# Minibinder variants against an archaeal Fe-S hydro-lyase domain protein

Target sequence: MQSLTTDSDFSGLIYGEAVLLSGMVFTARDKAHGMLLEKKPDFDVPPVVYHCGPLVKKVEGKWEIVSSGPTTSARMEKFLPELIGKYNISGVIGKGGVGKVISGSMKGKCVYFALTGGCGALAAKSMRVKEVHWLDLGIPEAIWVLEVKDLPLVVGIDMKGRSLYS

Starting binder sequence: DAEDDRWLATMKTPGEAAGEMHIVAIMLGRFINKIRRGEADEEDDREARRLIRMMRQLIRLYRRLKREAQ

Modelled complex:
């Protein structure tokens, strides 16, 4: 299983490959996607977005992930072309994939990484909270900047637009 | 359990279920190969068993969605 980092060149990945991803990602759902397009964040935006509203708890002053299963990427499709361009997003992690118009806009720019459903506890073991931003949106809608270690993913859509979802 | 039920509920068409089955099959194959090589730990075994359970649920869901689409 190929090991990658979030700053790797993903252009050689082939749809259907299983990978282990390490590095910096950020969570975003509907409100965070909208906000990233409307205002300039005062934090560095990692190159991989994770479609997720995590369940967290605070233990001795530190945020810990309790569950971080993906949310359905189709809900965020309308934001993705502009988001990818604005923040140089090279990877999207989620479930359910994206449609052909959106996957077409990802060509040469971005890979779609799939998690299996029901993986929230497994995913959480691979993740540590580094930062939280826009917590006033509510915990699942906030941006959680996460360091991931050896997160098992499948390439759902590669940079040539080839898709497991079609 | 509740997380699995929410996950299954997100799939509304046979194509969505089939896509998820494809992802699960690929991931399961990687863990099975690791087990066959003697490289798997207890966590790998647990994950393989989880993926097998998920595949059974997805096959049932796929069959239901196919009937409903007709």
């Amino acid at each position: 299983m190929q090991s990658l980092t979030t700053d790797s060149d993903f252009s050689g990945l082939i749809y259907g490959e299983a990978v282990l991803l390490s590095g910096m990602v950020f969570t975003a759902r509907d409100k965070a996607h909208g906000m990233l397009l409307e205002k300039k964040p005062d934090f560095d935006v990692p190159p991989v977005v994770y479609h997720c509203g995590p369940l967290v708890k605070k233990v001795e002053g530190k945020w810990e992930i309790v569950s971080s299963g993906p949310t359905t990427s189709a809900r965020m499709e309308k934001f993705l072309p502009e988001l990818i361009g604005k923040y140089n997003i090279s990877g999207v992690i989620g479930k359910g994939g994206v449609g052909k118009v959106i996957s077409g806009s990802m060509k040469g720019k971005c890979v779609y990484f799939a998690l299996t459903g029901g993986c929230g506890a497994l995913a959480a073991k691979s993740m540590r909270v580094k930062e939280v931003h826009w917590l006033d949106l509510g915990i699942p809608e906030a941006i959680w900047v996460l360091e991931v270690k050896d997160l098992p993913l499948v390439v759902g859509i590669d940079m040539k637009g080839r898709s497991l979802y079609s | 359990d509740a997380e699995d039920d929410r996950w299954l509920a997100t799939m509304k068409t046979p194509g969505e279920a089939a896509g998820e089955m494809h992802i699960v099959a690929i991931m399961l194959g990687r863990f099975i190969n690791k087990i066959r090589r003697g490289e798997a730990d207890e966590e790998d075994d647990r994950e393989a068993r989880r993926l097998i359970r998920m595949m059974r649920q997805l096959i049932r869901l796929y069959r239901r969605l196919k009937r409903e689409a007709q």

The target is an archaeal Fe-S hydro-lyase tartrate dehydratase beta-type catalytic domain-containing protein. Its site combines a nonpolar strand surface (Ala18, Ala114, Pro152, Val154) with a loop, Leu115 to Cys119, that leads into a helix bearing Leu122 and Lys125. Other target loops contribute Thr72, Lys95, Leu164 and Tyr165.

The 70-residue binder lays its second helix across the strands, with its first helix near target Lys95 and its third along the loop and helix. Each trial alters the current lead, initially the starting binder. Every structure and binding outcome described here is computed, and none is measured.

## Trial 1. Position 20

With arginine in place of Glu20, the binder is predicted to bind far worse, and the change is dropped. The glutamate, on helix 2, only grazes target Gly96, Leu115 and Gly117. The variant cannot be placed reliably on the target, so its contacts are unknown. A longer, positive side chain may fit poorly among these loops.

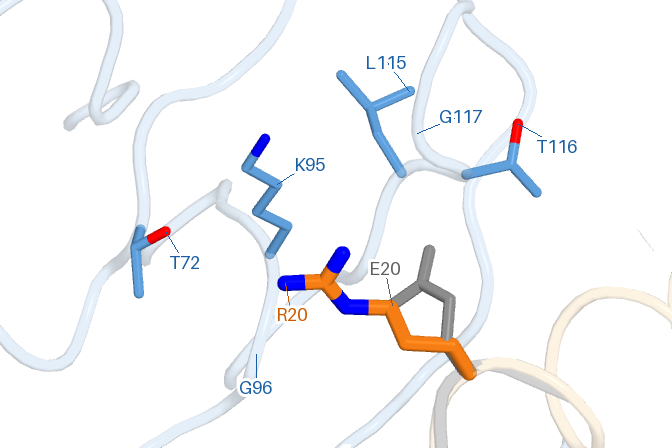
Arginine (orange) in place of Glu20 (gray), with the variant overlaid on the earlier pose near target Gly96, Leu115 and Gly117 (blue). Only one of the repeated predictions is pictured each time, with dashes for its possible hydrogen bonds; some don't hold up in repeat predictions, and the text doesn't count them.

## Trial 2. Position 23

Valine in place of Ile23 comes out far ahead in the prediction and becomes the current lead. From helix 2, isoleucine rests against target Ala114, Val154 and Leu164. Valine keeps the first two and exchanges Leu164 for Leu115 and Thr116. Being a carbon smaller, it may let the helix sit closer, consistent with a new hydrogen bond from binder His22 to the backbone of target Gly16.

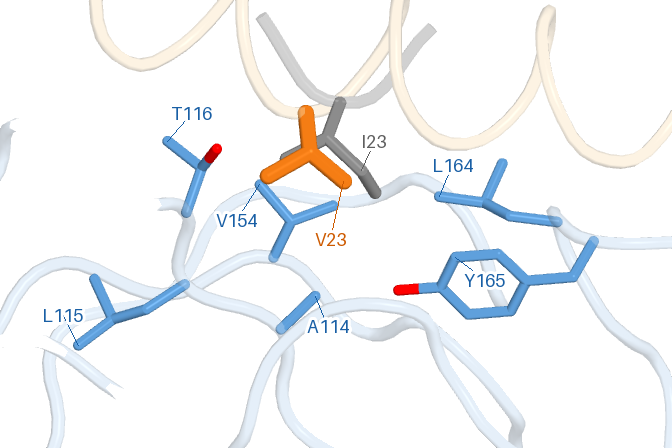
Valine in place of Ile23, among target Ala114, Leu115, Thr116 and Val154.

## Trial 3. Positions 30 and 41

Tryptophan in place of Arg30, together with tyrosine in place of Asp41, leaves computed binding about level, and neither is kept. On helix 2, tryptophan adds target Met1 and Leu122 to arginine's contact with Pro152. In the binder's loop, tyrosine leans on target Lys125 where aspartate forms a salt bridge. A gain and a loss may cancel.

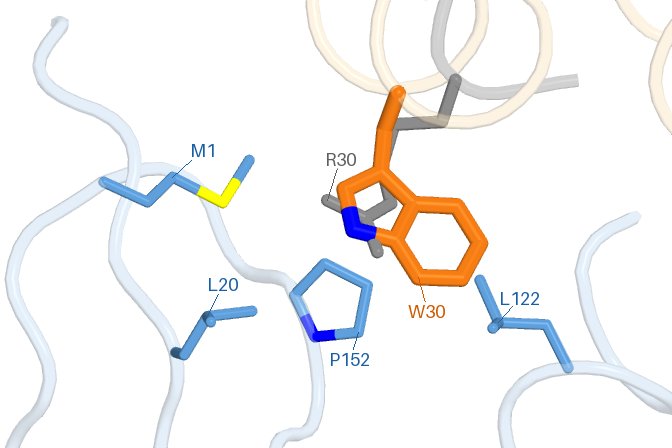
Tryptophan in place of Arg30, beside target Met1, Leu122 and Pro152.

## Trial 4. Position 3

Computed binding goes down with asparagine in place of Glu3, so the glutamate stays. From helix 1, it hydrogen-bonds to target Thr72 and forms salt bridges with target Arg75 and Lys95. Asparagine makes no lasting contact, probably lacking both the reach and the charge for this basic patch.

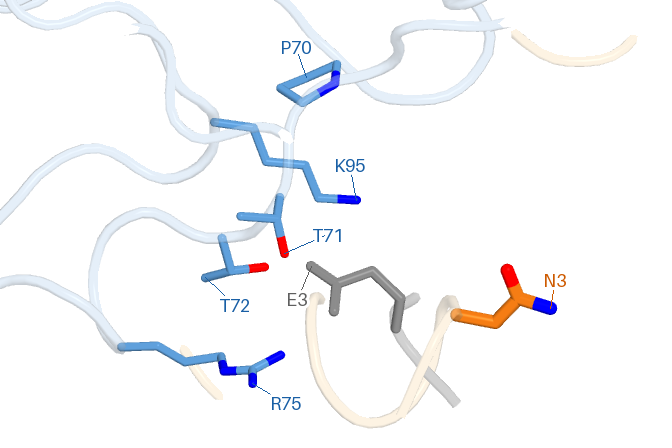
Asparagine in place of Glu3, near target Thr72, Arg75 and Lys95.

## Trial 5. Position 4

Valine in place of Asp4 falls far behind in the prediction and is set aside. The aspartate, on helix 1, just brushes target Lys95, while valine has no stable partner. The binder shifts, and its Glu3 loses bonds to target Thr72 and Lys95. Valine branches close to the backbone, which may unsettle the start of the helix.

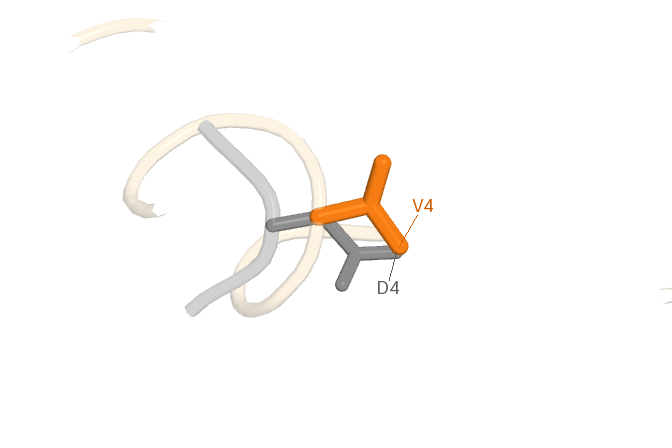
Valine in place of Asp4, with the old binder overlaid on the new pose and no target residue near enough to draw.

## Trial 6. Position 16

With leucine in place of Glu16, computed binding drops sharply, and the current lead stands. Both side chains lie against target Tyr165 from helix 2, so the local contact does not explain the drop. Farther away, binder Glu3 loses a hydrogen bond to target Thr72.

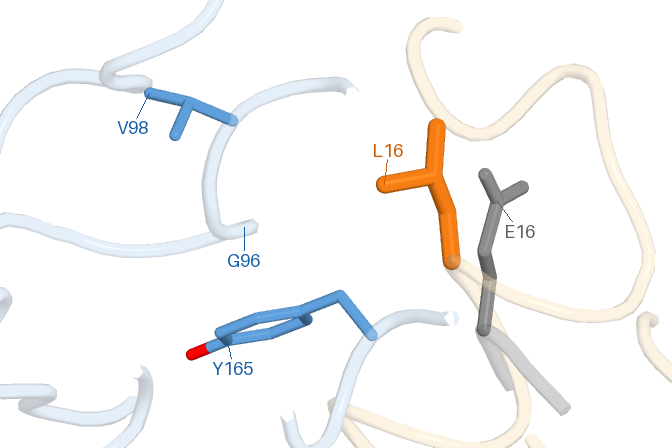
Leucine in place of Glu16, with target Gly96, Val98 and Tyr165.

## Trial 7. Position 15

Phenylalanine in place of Gly15 is predicted to bind much worse and is not retained. This helix 2 glycine skims target Leu164, Tyr165 and Ser166, whereas the ring meets only Ser166. Bulk here may hinder a close approach to that loop.

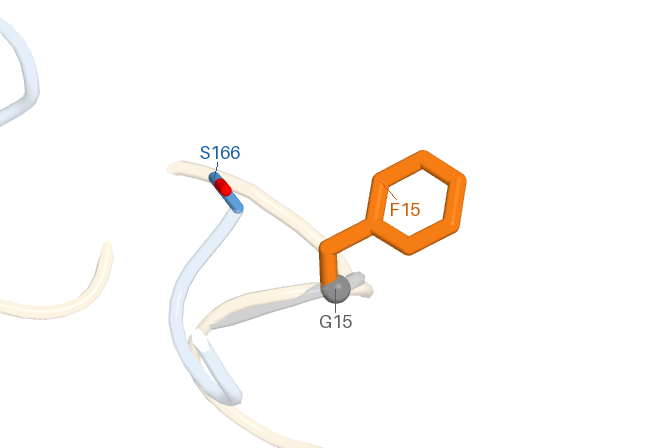
Phenylalanine in place of Gly15, next to target Ser166.

## Trial 8. Position 16

Valine in place of Glu16 comes out far behind in the prediction, so glutamate remains. Contact with target Tyr165 becomes marginal, and binder His22 loses its hydrogen bond to target Gly16. Taken with the leucine result, this suggests that the position prefers a polar or acidic side chain to an aliphatic one.

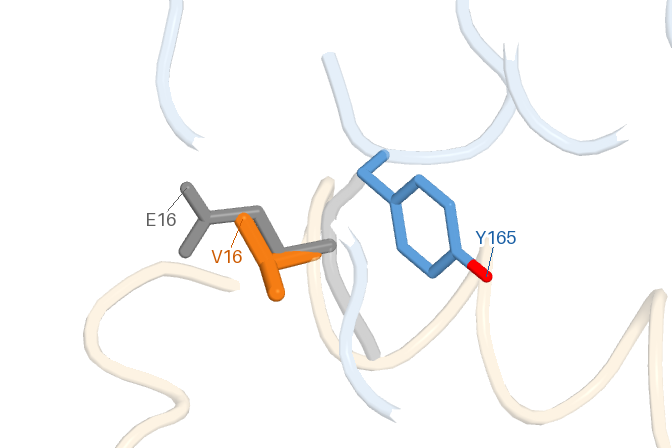
Valine in place of Glu16, next to target Tyr165.

## Trial 9. Positions 3 and 31

Glycine in place of Glu3 and lysine in place of Phe31 send computed binding steeply down, and both are dropped. Glycine gives up the bonds to target Thr72, Arg75 and Lys95. On helix 2, lysine loses phenylalanine's nonpolar contact with target Leu122. Either loss could matter, and their shares cannot be separated.

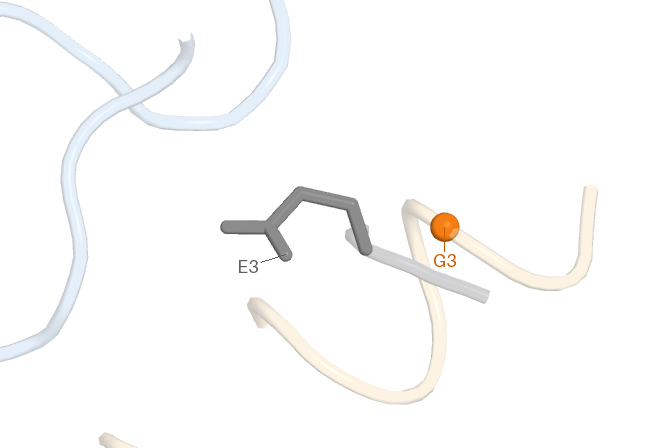
Glycine in place of Glu3, with the old binder overlaid on the new pose and no target residue within drawing range.

## Trial 10. Position 20

The variant with aspartate in place of Glu20 is predicted to bind far worse, leaving the current lead as it is. Glutamate lightly touches target Gly96, Thr116 and Tyr165, and aspartate no longer reaches Thr116. Since the charge is unchanged, length appears to matter, though such faint contacts hardly explain so large an effect.

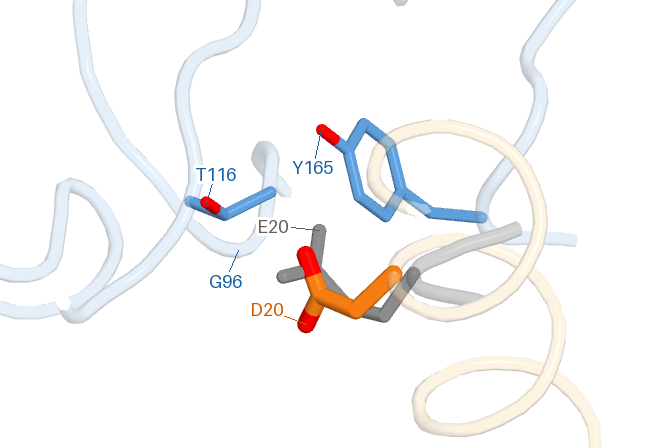
Aspartate in place of Glu20, near target Gly96, Thr116 and Tyr165.

## Trial 11. Position 30

Computed binding goes up with tyrosine in place of Arg30, and this variant becomes the current lead. Arginine meets only target Pro152, while tyrosine spans Met1, Leu122 and Pro152, a nonpolar patch that plausibly suits a ring. Tryptophan reaches the same residues in trial 3, where its greater size or the accompanying change may have offset a benefit.

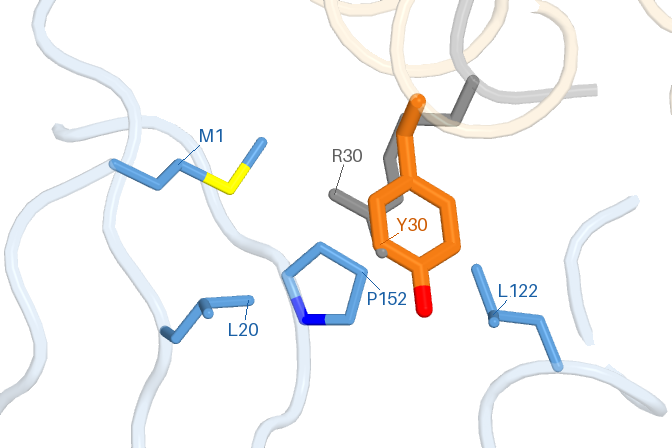
Tyrosine in place of Arg30, beside target Met1, Leu122 and Pro152.

## Trial 12. Position 6

Glutamate in place of Arg6 makes little difference to predicted binding and is not adopted. In the current lead this helix 1 arginine has no steady partner, while glutamate forms a salt bridge with target Arg75. The cost of taking both charges partly out of water may balance their attraction.

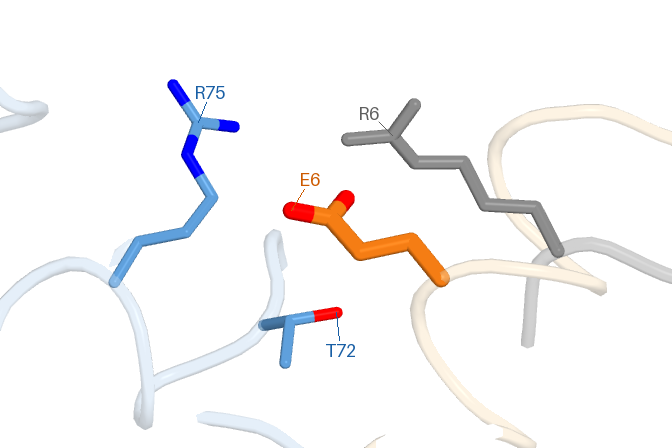
Glutamate in place of Arg6, near target Thr72 and Arg75.

## Trial 13. Positions 23 and 47

Alanine in place of Val23, combined with glutamine in place of Glu47, lands far behind in the prediction. Neither is carried forward. Alanine scarcely reaches target Ala114, Thr116 and Val154, against which valine nestles.

On helix 3, Glu47 hydrogen-bonds to the backbone of target Gly120, Ala121 and Leu122, where the exposed amides at the start of a helix suit a negative charge. Glutamine bonds to the backbone of target Gly118 instead. Both changes could contribute to the decline.

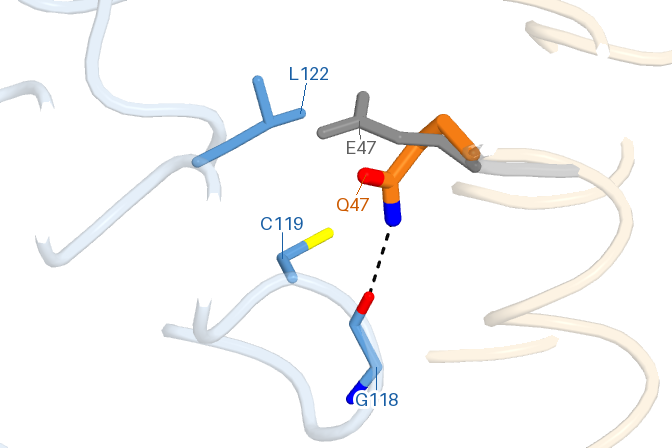
Glutamine in place of Glu47, with the old binder overlaid on the new pose near target Gly118, Cys119 and Leu122.

## Trial 14. Positions 23 and 27

With asparagine in place of Val23 and isoleucine in place of Met27, the binder is predicted to bind much worse, and the pair is discarded. Of valine's partners, asparagine keeps only target Val154. One turn along helix 2, methionine fits against target Leu115, Cys119 and Pro152, while isoleucine makes only glancing contacts. A polar group on a nonpolar surface, the loss of methionine's flexible reach, or both may be responsible.

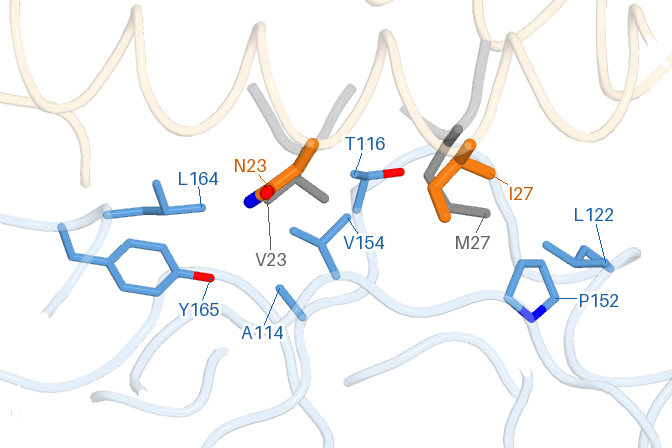
Asparagine in place of Val23 and isoleucine in place of Met27, with target Ala114, Thr116, Pro152 and Val154.

## Trial 15. Positions 15 and 54

Methionine in place of Gly15 and tyrosine in place of Met54 come out behind in the prediction, so the current lead holds. Like phenylalanine, Met15 settles against target Ser166 alone. On helix 3, Met54 covers target Gly117, whereas tyrosine only grazes Thr116 and Gly117. Added bulk at either position may impair the fit.

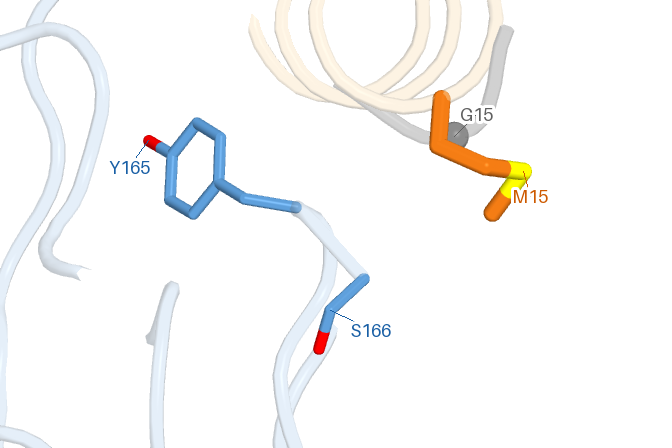
Methionine in place of Gly15, beside target Tyr165 and Ser166.

## Trial 16. Positions 7 and 31

Phenylalanine in place of Trp7, with isoleucine in place of Phe31, is predicted to bind better, and both enter the current lead. On helix 1, tryptophan contacts target Lys95, while the smaller ring also reaches Thr72 and Gly96. Isoleucine has less contact with target Leu122 than Phe31 does, but binder Met27 gains target Leu153. Smaller side chains may allow closer seating, though neither change is tested alone.

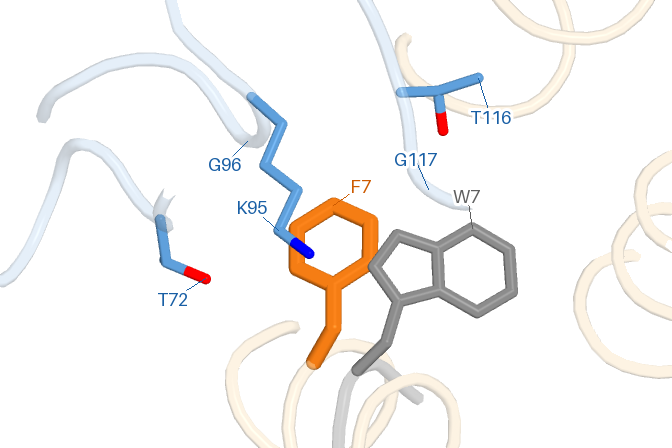
Phenylalanine in place of Trp7, among target Thr72, Lys95 and Gly96.

## Trial 17. Position 4

Computed binding is essentially unchanged with alanine in place of Asp4, and aspartate stays. Only a faint contact with target Gly117 disappears at this position. The drop in trial 5 therefore more likely reflects valine's shape than the lost charge, although the two trials start from different leads.

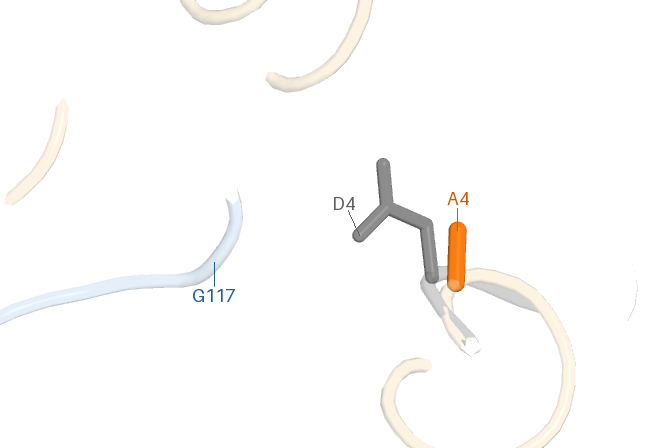
Alanine in place of Asp4, near target Gly117.

## What the predictions favor

The best design overall is that of trial 16, which carries Phe7, Val23, Tyr30 and Ile31 and is predicted to bind far better than the starting binder.

Final binder sequence: DAEDDRFLATMKTPGEAAGEMHVVAIMLGYIINKIRRGEADEEDDREARRLIRMMRQLIRLYRRLKREAQ

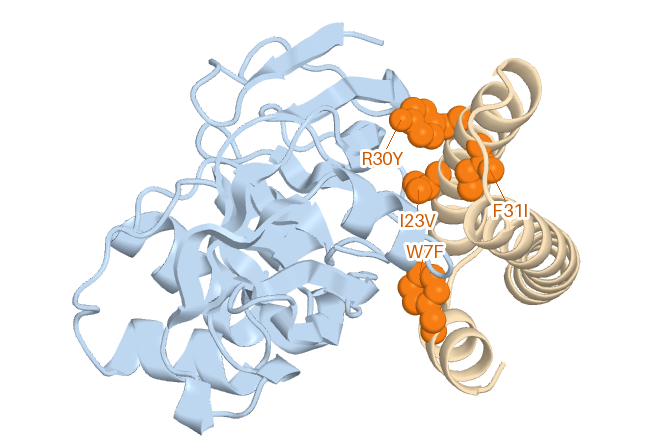
The final complex, with the target pale blue, the binder pale orange and side chains that differ from the start as orange spheres.

The predictions favor a closely fitted, largely nonpolar face on helix 2. Valine at binder position 23 suits target Ala114, Leu115, Thr116 and Val154 much better than isoleucine does. Beside it, flexible Met27 reaches target Cys119 and Pro152, and the ring of Tyr30 covers target Met1, Leu122 and Pro152. Phenylalanine at 7 and isoleucine at 31 are favored as a pair.

Acidic binder residues surround this core. Glu3 pairs with target Lys95, Glu16 lies against target Tyr165, and Glu20 hydrogen-bonds to target Thr116 in the final model. Glu47 caps the target helix beginning at Gly120, although the case for it, as for Met27, rests on contacts and a combined change.

The predictions disfavor bulk at binder position 15, aliphatic residues at 16, a shorter or positive side chain at 20, short neutral residues at 3, and valine at 4. Alanine and asparagine at 23 also fare poorly in the pairs tried. An extra salt bridge from position 6 brings no computed gain, so the predictions favor refining the fit of the core while keeping the glutamates around it.